# Editing a minibinder against a GGDEF domain-containing protein

The target was a GGDEF domain-containing protein from Pediococcus inopinatus.

Target sequence: MIRYFKKILQRHLSIFKDSDQPFTMIAFDIDHFKRVNDQHGHLAGNAVLKAVSKITADKVKTVPQAEAYRVGGEEFNILLPDVTLAEAATFSYQLQSEIRKTAFKINDNENLHITISVGVSALQKSDITQNLLYERTDQMLYHSKGKGRDSVSVSDPETITDPRTPNTAIKHD

Starting binder sequence: MSSYYNVKAEDREFNGKTFFIMIFTRYLESDPSRPVGDEQFVSEGLLSSGRLARPKNFSSFPPDVQAFILREARRIAR

Predicted starting complex, target first:
Amino acid sequence: MIRYFKKILQRHLSIFKDSDQPFTMIAFDIDHFKRVNDQHGHLAGNAVLKAVSKITADKVKTVPQAEAYRVGGEEFNILLPDVTLAEAATFSYQLQSEIRKTAFKINDNENLHITISVGVSALQKSDITQNLLYERTDQMLYHSKGKGRDSVSVSDPETITDPRTPNTAIKHD
Amino acid sequence: MSSYYNVKAEDREFNGKTFFIMIFTRYLESDPSRPVGDEQFVSEGLLSSGRLARPKNFSSFPPDVQAFILREARRIAR
Repeated sequence: MIRYFKKILQRHLSIFKDSDQPFTMIAFDIDHFKRVNDQHGHLAGNAVLKAVSKITADKVKTVPQAEAYRVGGEEFNILLPDVTLAEAATFSYQLQSEIRKTAFKINDNENLHITISVGVSALQKSDITQNLLYERTDQMLYHSKGKGRDSVSVSDPETITDPRTPNTAIKHD
Repeated sequence: MSSYYNVKAEDREFNGKTFFIMIFTRYLESDPSRPVGDEQFVSEGLLSSGRLARPKNFSSFPPDVQAFILREARRIAR
């Protein structure tokens, strides 16, 4: 995890430094995946991984030049060239929603419902190495898990930029 | 002090159109148990053709759509 992936991120950092093209990264984990294996066996766990991989690949195809990677048993990374942080947050929620709504068949008589926890970050001009993006994204994933899982967390950019949407405040209570 | 956003979002229908309403709630990394400041939202129209929809300017929506979005955003934020 890896020299090839690290080189891809290094290349995108170089492109980002030379241009204004946004670049975002998503990391997500399948919530309670050990529980799936423990309760239903490793064949069920593999069926869930396969189905999550298919859903992820299908959504990634809708974004030009996007790529998805499985990194470790239940963790996935998605690289989104030319996608803003706000757009990547939208992508992440749609992916999370589709996975949440899916009945994952594990055998003839059983379906599982699963969720994912998601971390999202974008390259910043202040990034001196590609590791900063990776670490920031992983930290956001950590915050999603700490929030109770089934959650999306997005790094605070220097601003959350939506030049066409006013930031309309909504007060709790 | 470093901060991040937790995101909530839902699809809501109004007058035959689907709106994708997103709520960003800000937290400090040092104290993630408690939100800080006002929440913000981004509303989008129906996503079509598989590409990510561009956010629309909230003030460009008709007044009845604006009222609908704010009402639903408050429900999502609760």

All structures and binding effects described here were computed rather than measured.

## Design 1: p.Glu10Val and p.Met22Val

Incorporating p.Glu10Val and p.Met22Val into the starting binder was predicted to reduce affinity sharply. Binder Met22, on the second strand, had rested against target Ala89 and Thr90, while binder Glu10 only grazed target Tyr93. The variant could not be placed reliably. Valine may have been too short to replace methionine against the target helix, although neither edit was tested alone.

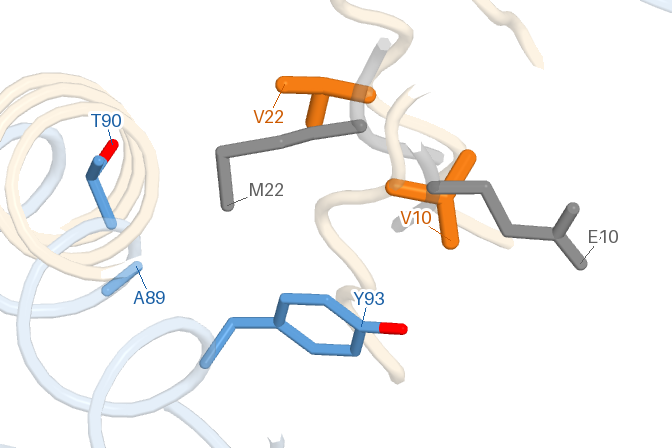
Edits p.Met22Val and p.Glu10Val overlaid on the earlier pose, with old side chains gray, new ones orange, and target Ala89, Thr90 and Tyr93 blue. Throughout, dashed lines are the polar contacts of just the one model drawn; the description keeps to bonds found in a majority of the models.

## Design 2: p.Glu29Arg and p.Leu52Pro

The computed verdict on p.Glu29Arg with p.Leu52Pro was detrimental. In the binder's loops, position 29 exchanged packing against target His143 for a hydrogen bond to target Gln139. Binder Pro52 kept leucine's contact with target Phe91 but met Thr90 in place of Val83 and Glu87. The binder shifted, and its Ser3 lost a backbone hydrogen bond to target Asp156. Proline's constrained backbone may have contributed to that displacement.

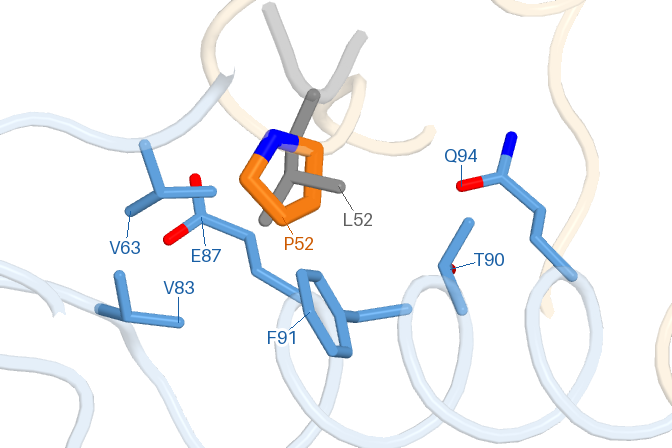
Edit p.Leu52Pro with target Val63, Val83, Glu87, Thr90, Phe91 and Gln94.

## Design 3: p.Val7Tyr and p.Pro55Gly

The binder was changed by p.Val7Tyr and p.Pro55Gly, and what followed for predicted binding was impairment. On its first strand, Tyr7 kept valine's backbone hydrogen bond and packing with target Val152 and also reached Ala89 and Val154. However, the pose moved, and binder Phe20 and Met22 lost their hold on the target's Ala89–Thr90 patch, perhaps crowded out by the ring. Binder Gly55 gave up proline's faint contacts with a target loop.

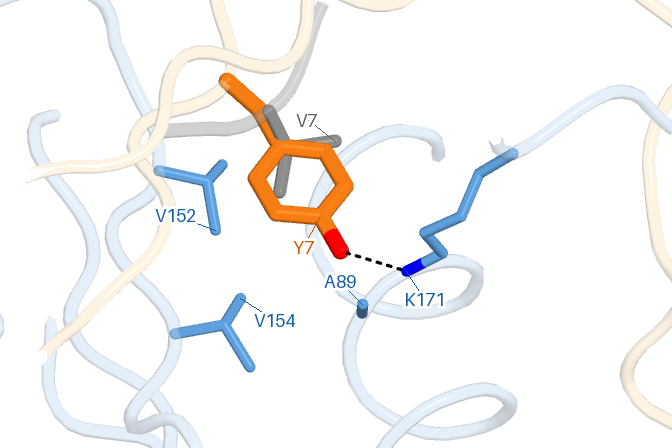
Edit p.Val7Tyr with target Ala89, Val152, Val154 and Lys171.

## Design 4: p.Met22Glu

Once p.Met22Glu was in the sequence, predicted affinity was lower. Methionine had covered target Ala89 and Thr90, whereas the glutamate variant found no dependable binding arrangement. A carboxylate is costly to remove from water, so this single edit suggested that the patch preferred a nonpolar partner.

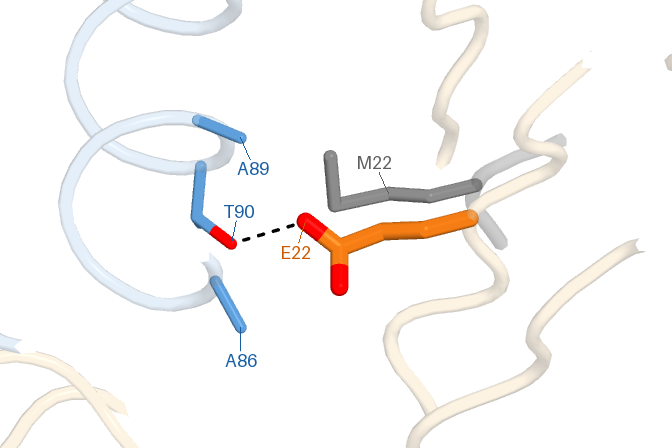
Edit p.Met22Glu with target Ala86, Ala89 and Thr90.

## Design 5: p.Tyr4Lys and p.Leu70Phe

The binding prediction for p.Tyr4Lys with p.Leu70Phe was a large loss. Tyr4, on the binder's first strand, had lain against target Met140, His143 and Ser153, while Leu70, in the binder's helix, only brushed target Thr168. No convincing complex emerged. Replacing a broad ring with a flexible, charged chain seemed the likelier cause, though phenylalanine could also have disturbed the binder's fold.

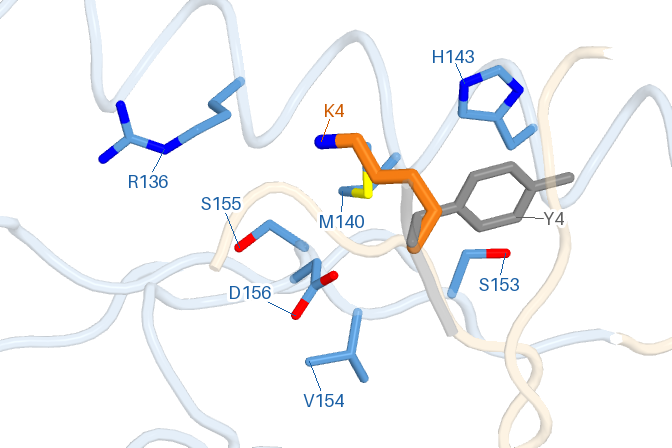
Edit p.Tyr4Lys overlaid on the earlier pose, with target residues including Met140, His143 and Ser153.

## Design 6: p.Tyr4Val and p.Val7Ala

Incorporating p.Tyr4Val and p.Val7Ala was predicted to reduce affinity greatly. Both edits shrank side chains on the binder's first strand, one facing target Met140, His143 and Ser153, the other target Val152. The variant's position on the target was uncertain, suggesting that backbone pairing needed support from side-chain packing. The starting binder remained the running best.

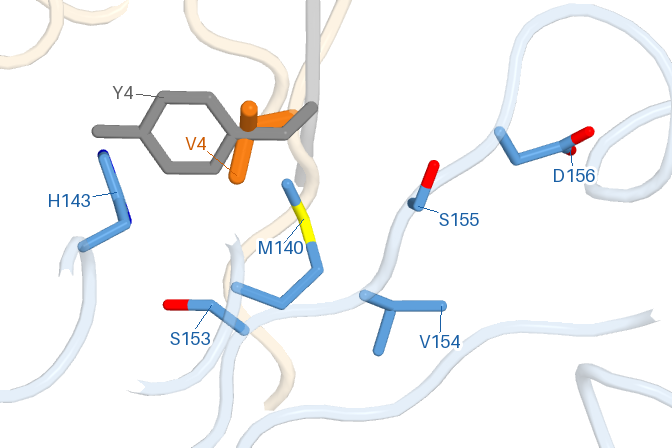
Edit p.Tyr4Val with target residues including Met140, His143 and Ser153.

## Design 7: p.Phe20Leu and p.Ser48Asp

For p.Phe20Leu with p.Ser48Asp, the computed verdict was beneficial. On the binder's second strand, Phe20 had contacted target Thr90, and Leu20 reached both Thr90 and Tyr93. The branched aliphatic chain may have fitted this helical surface better. Binder loop position 48 made no lasting target contact as either serine or aspartate, but a contribution could not be excluded. Both edits entered the running best.

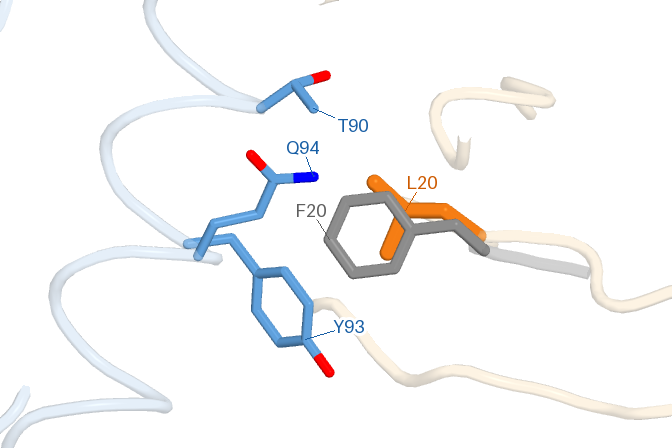
Edit p.Phe20Leu with target Thr90, Tyr93 and Gln94.

## Design 8: p.Leu20Lys

The running best was changed by p.Leu20Lys, and severe impairment of modelled binding followed. Binder Lys20 still touched target Thr90 but no longer Tyr93, and binder Phe24 parted from target Ile160. New contacts elsewhere, with target Ile170 and His172, did not compensate. A charged group appeared poorly suited to a site that had accepted phenylalanine and leucine.

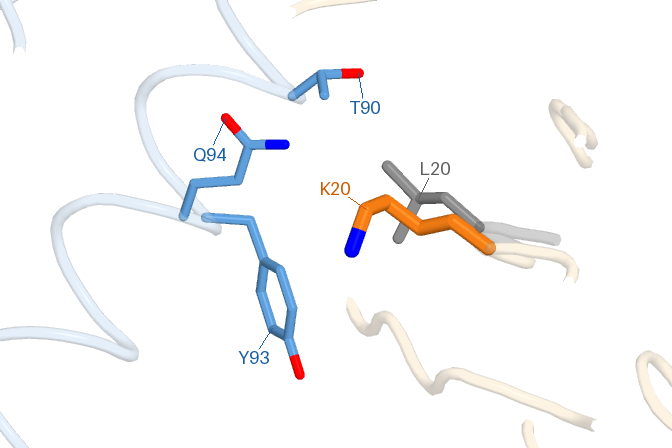
Edit p.Leu20Lys with target Thr90, Tyr93 and Gln94.

## Design 9: p.Gln40Leu and p.Ala53Leu

Once p.Gln40Leu and p.Ala53Leu were in the sequence, predicted affinity was much higher. On the binder's third strand, Gln40 had scarcely reached target Thr168. Leu40 formed a backbone-to-backbone hydrogen bond with that residue and nestled against both it and target Ile170. In a binder loop, Ala53 had skimmed target Glu87, whereas Leu53 lay against target Gln94 and hydrogen-bonded to it through its own backbone.

Leucine side chains cannot form hydrogen bonds, but their packing plausibly held the backbone where it could. Some contacts were lost, including a hydrogen bond from binder Asp11 to target Tyr93. Both edits were carried forward, their separate contributions unresolved.

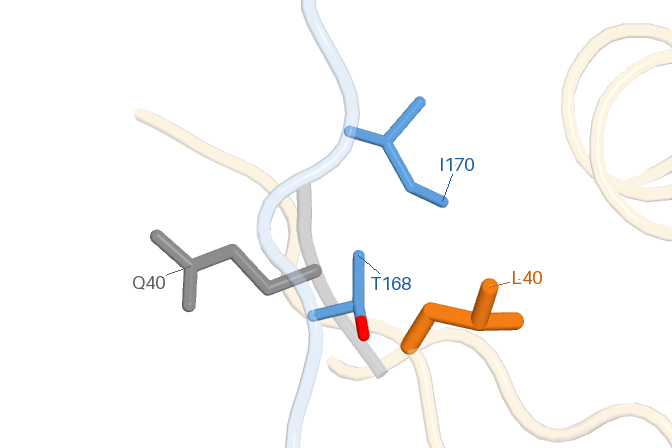
Edit p.Gln40Leu with target Thr168 and Ile170, the old binder overlaid on the new pose.

## Design 10: p.Tyr5Glu and p.Ala9Lys

The binding prediction for p.Tyr5Glu with p.Ala9Lys was a heavy loss. Binder Tyr5 had paired its backbone with target Val154 and both packed against and hydrogen-bonded to target Asp156. Farther along the same strand, binder Ala9 had touched target Tyr93. The variant had no trustworthy placement. Glutamate may have repelled Asp156, or lysine may have crowded Tyr93.

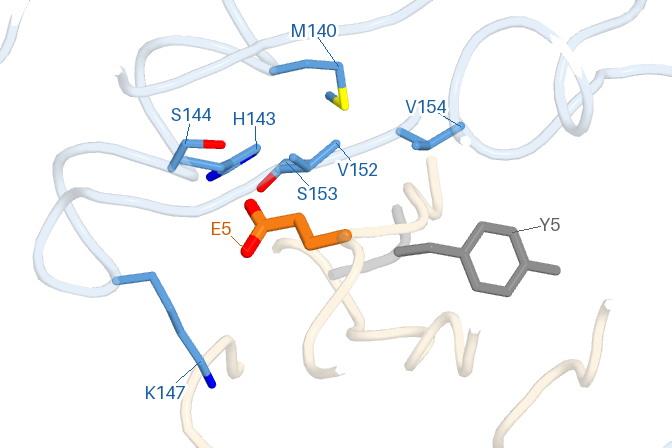
Edit p.Tyr5Glu overlaid on the earlier pose, with target residues including Val152, Ser153 and Val154.

## Design 11: p.Asn6His

Incorporating p.Asn6His was predicted to boost affinity. On the binder's first strand, Asn6 had contacted target Lys147 and hydrogen-bonded to the backbone of target Val152. Histidine gave up that bond and settled against target Lys147 and Ser151. The fit of its flat, polar ring apparently outweighed both the missing bond and packing lost elsewhere at target Thr168 and Ile170. This design became the running best.

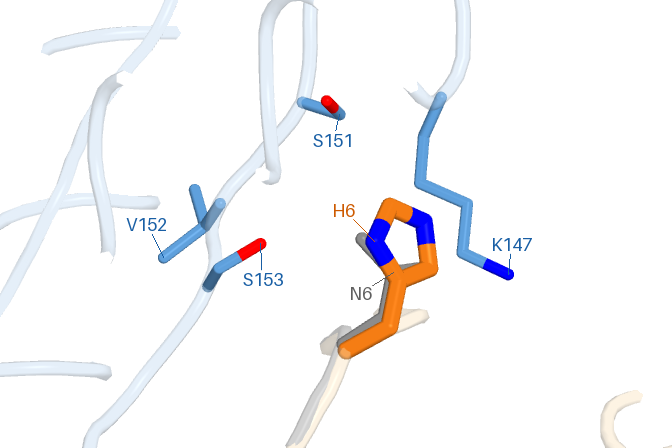
Edit p.Asn6His with target Lys147, Ser151, Val152 and Ser153.

## Design 12: p.Ser2Lys

The computed verdict on p.Ser2Lys was inconsequential. Neither serine nor lysine at this position near the binder's amino terminus engaged the target consistently. The added charge probably stayed in solvent, and the edit was not retained.

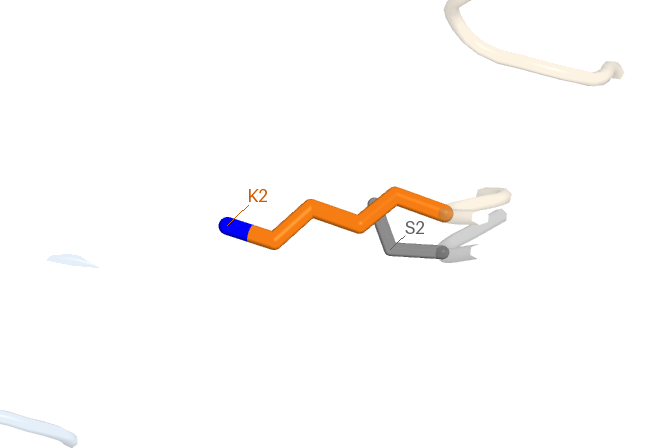
Edit p.Ser2Lys, with no target residue near enough to be drawn.

## Design 13: p.Ala9Gly and p.Leu46Ser

The binder was changed by p.Ala9Gly and p.Leu46Ser, with essentially no net effect on predicted binding. Binder Gly9 preserved the backbone hydrogen bond to target Tyr93 but lost alanine's packing there. Binder loop position 46 stayed in marginal contact with target Gln94. Meanwhile, binder Met22 moved from target Ala89 and Thr90 to Tyr93, which binder Leu20 left, and binder Leu47 and Ser49 gained contacts with target Gln94. These exchanges may have cancelled, and the running best stood.

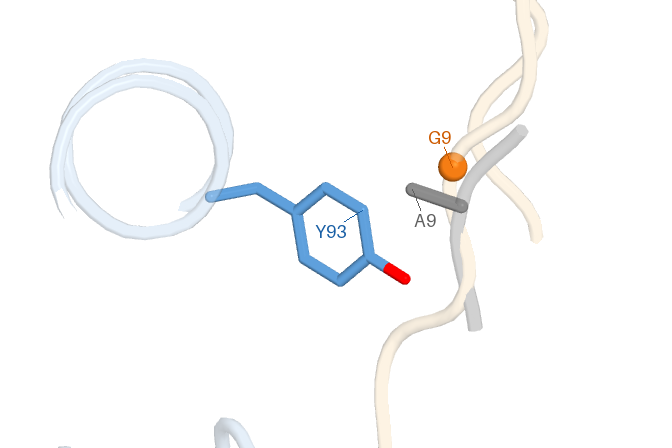
Edit p.Ala9Gly with target Tyr93.

## Design 14: p.Ile23Val and p.Asn57Pro

Once p.Ile23Val and p.Asn57Pro were in the sequence, expected affinity was about the same. On the binder's second strand, Val23 sat against target Ile170, which isoleucine had only grazed. Binder loop residue Pro57 met target Pro166, as asparagine had. Further contacts appeared with target Thr168 and Ala169, so the contacts did not explain the lack of improvement. Neither edit was kept.

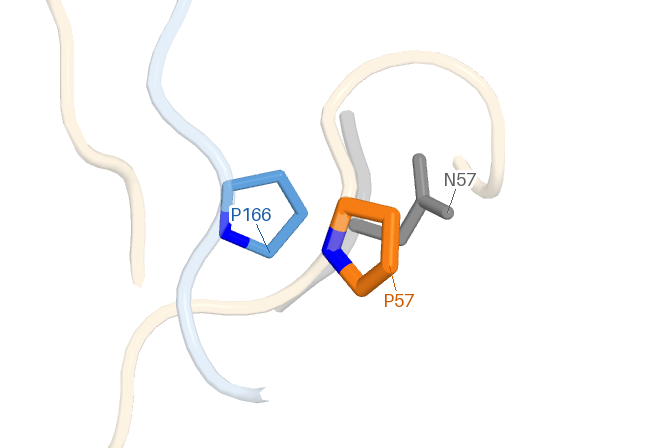
Edit p.Asn57Pro with target Pro166.

## Design 15: p.Ser3Thr and p.Phe58Leu

The binding prediction for p.Ser3Thr with p.Phe58Leu was no appreciable change. Binder Thr3, which like serine carries a hydroxyl, kept a hydrogen bond and packing with target Asp156 but lost the backbone pairing. Binder loop residue Leu58 met target Thr168 more fully than phenylalanine had, while binder Pro55 left target Ala86 and Glu87. Gains and losses seemed to balance, and the running best was unchanged.

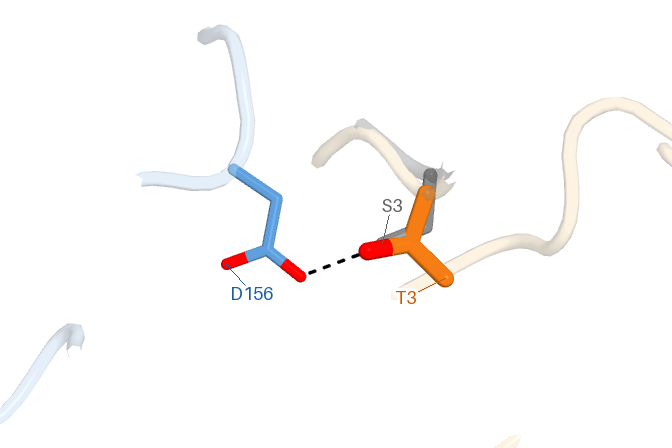
Edit p.Ser3Thr with target Asp156.

## The resulting binder

The overall best was design 11, carrying p.Asn6His, p.Phe20Leu, p.Gln40Leu, p.Ser48Asp and p.Ala53Leu. It was predicted to bind far better than the starting binder, and its interface was modelled with confidence.

Final sequence: MSSYYHVKAEDREFNGKTFLIMIFTRYLESDPSRPVGDELFVSEGLLDSGRLLRPKNFSSFPPDVQAFILREARRIAR

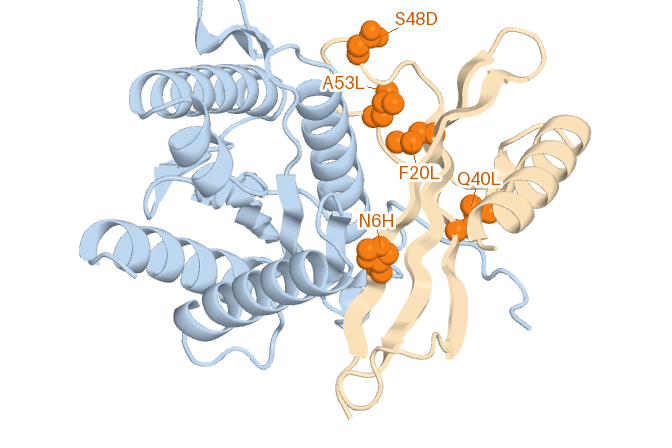
The whole final complex, with the target pale blue, the binder pale orange and side chains differing from the start as orange spheres.

## What the target asked of a binder

The predictions favored a first strand whose backbone paired with target Asp156, Val154 and Val152 through binder positions 3, 5 and 7. The best version carried tyrosine rings at 4 and 5, histidine at 6 and a medium-sized valine at 7. On the binder's second strand, nonpolar Leu20 and Met22 covered target Ala89, Thr90 and Tyr93.

The largest predicted gain came from leucines introduced together at binder positions 40 and 53, facing target Thr168 and Ile170 and target Gln94, respectively. Charge found a place opposite complementary charge: in the final model, binder Arg26, Asp48 and Arg54 formed salt bridges with target Asp156, Lys101 and Glu87, though none was tested in isolation.

The clearest things to avoid were lysine at binder position 20 and glutamate at 22. Paired edits also cautioned, less conclusively, against removing the tyrosine at 4 or 5, resizing Val7, shortening Met22 or placing proline at 52. Additional contacts alone did not ensure better predicted binding.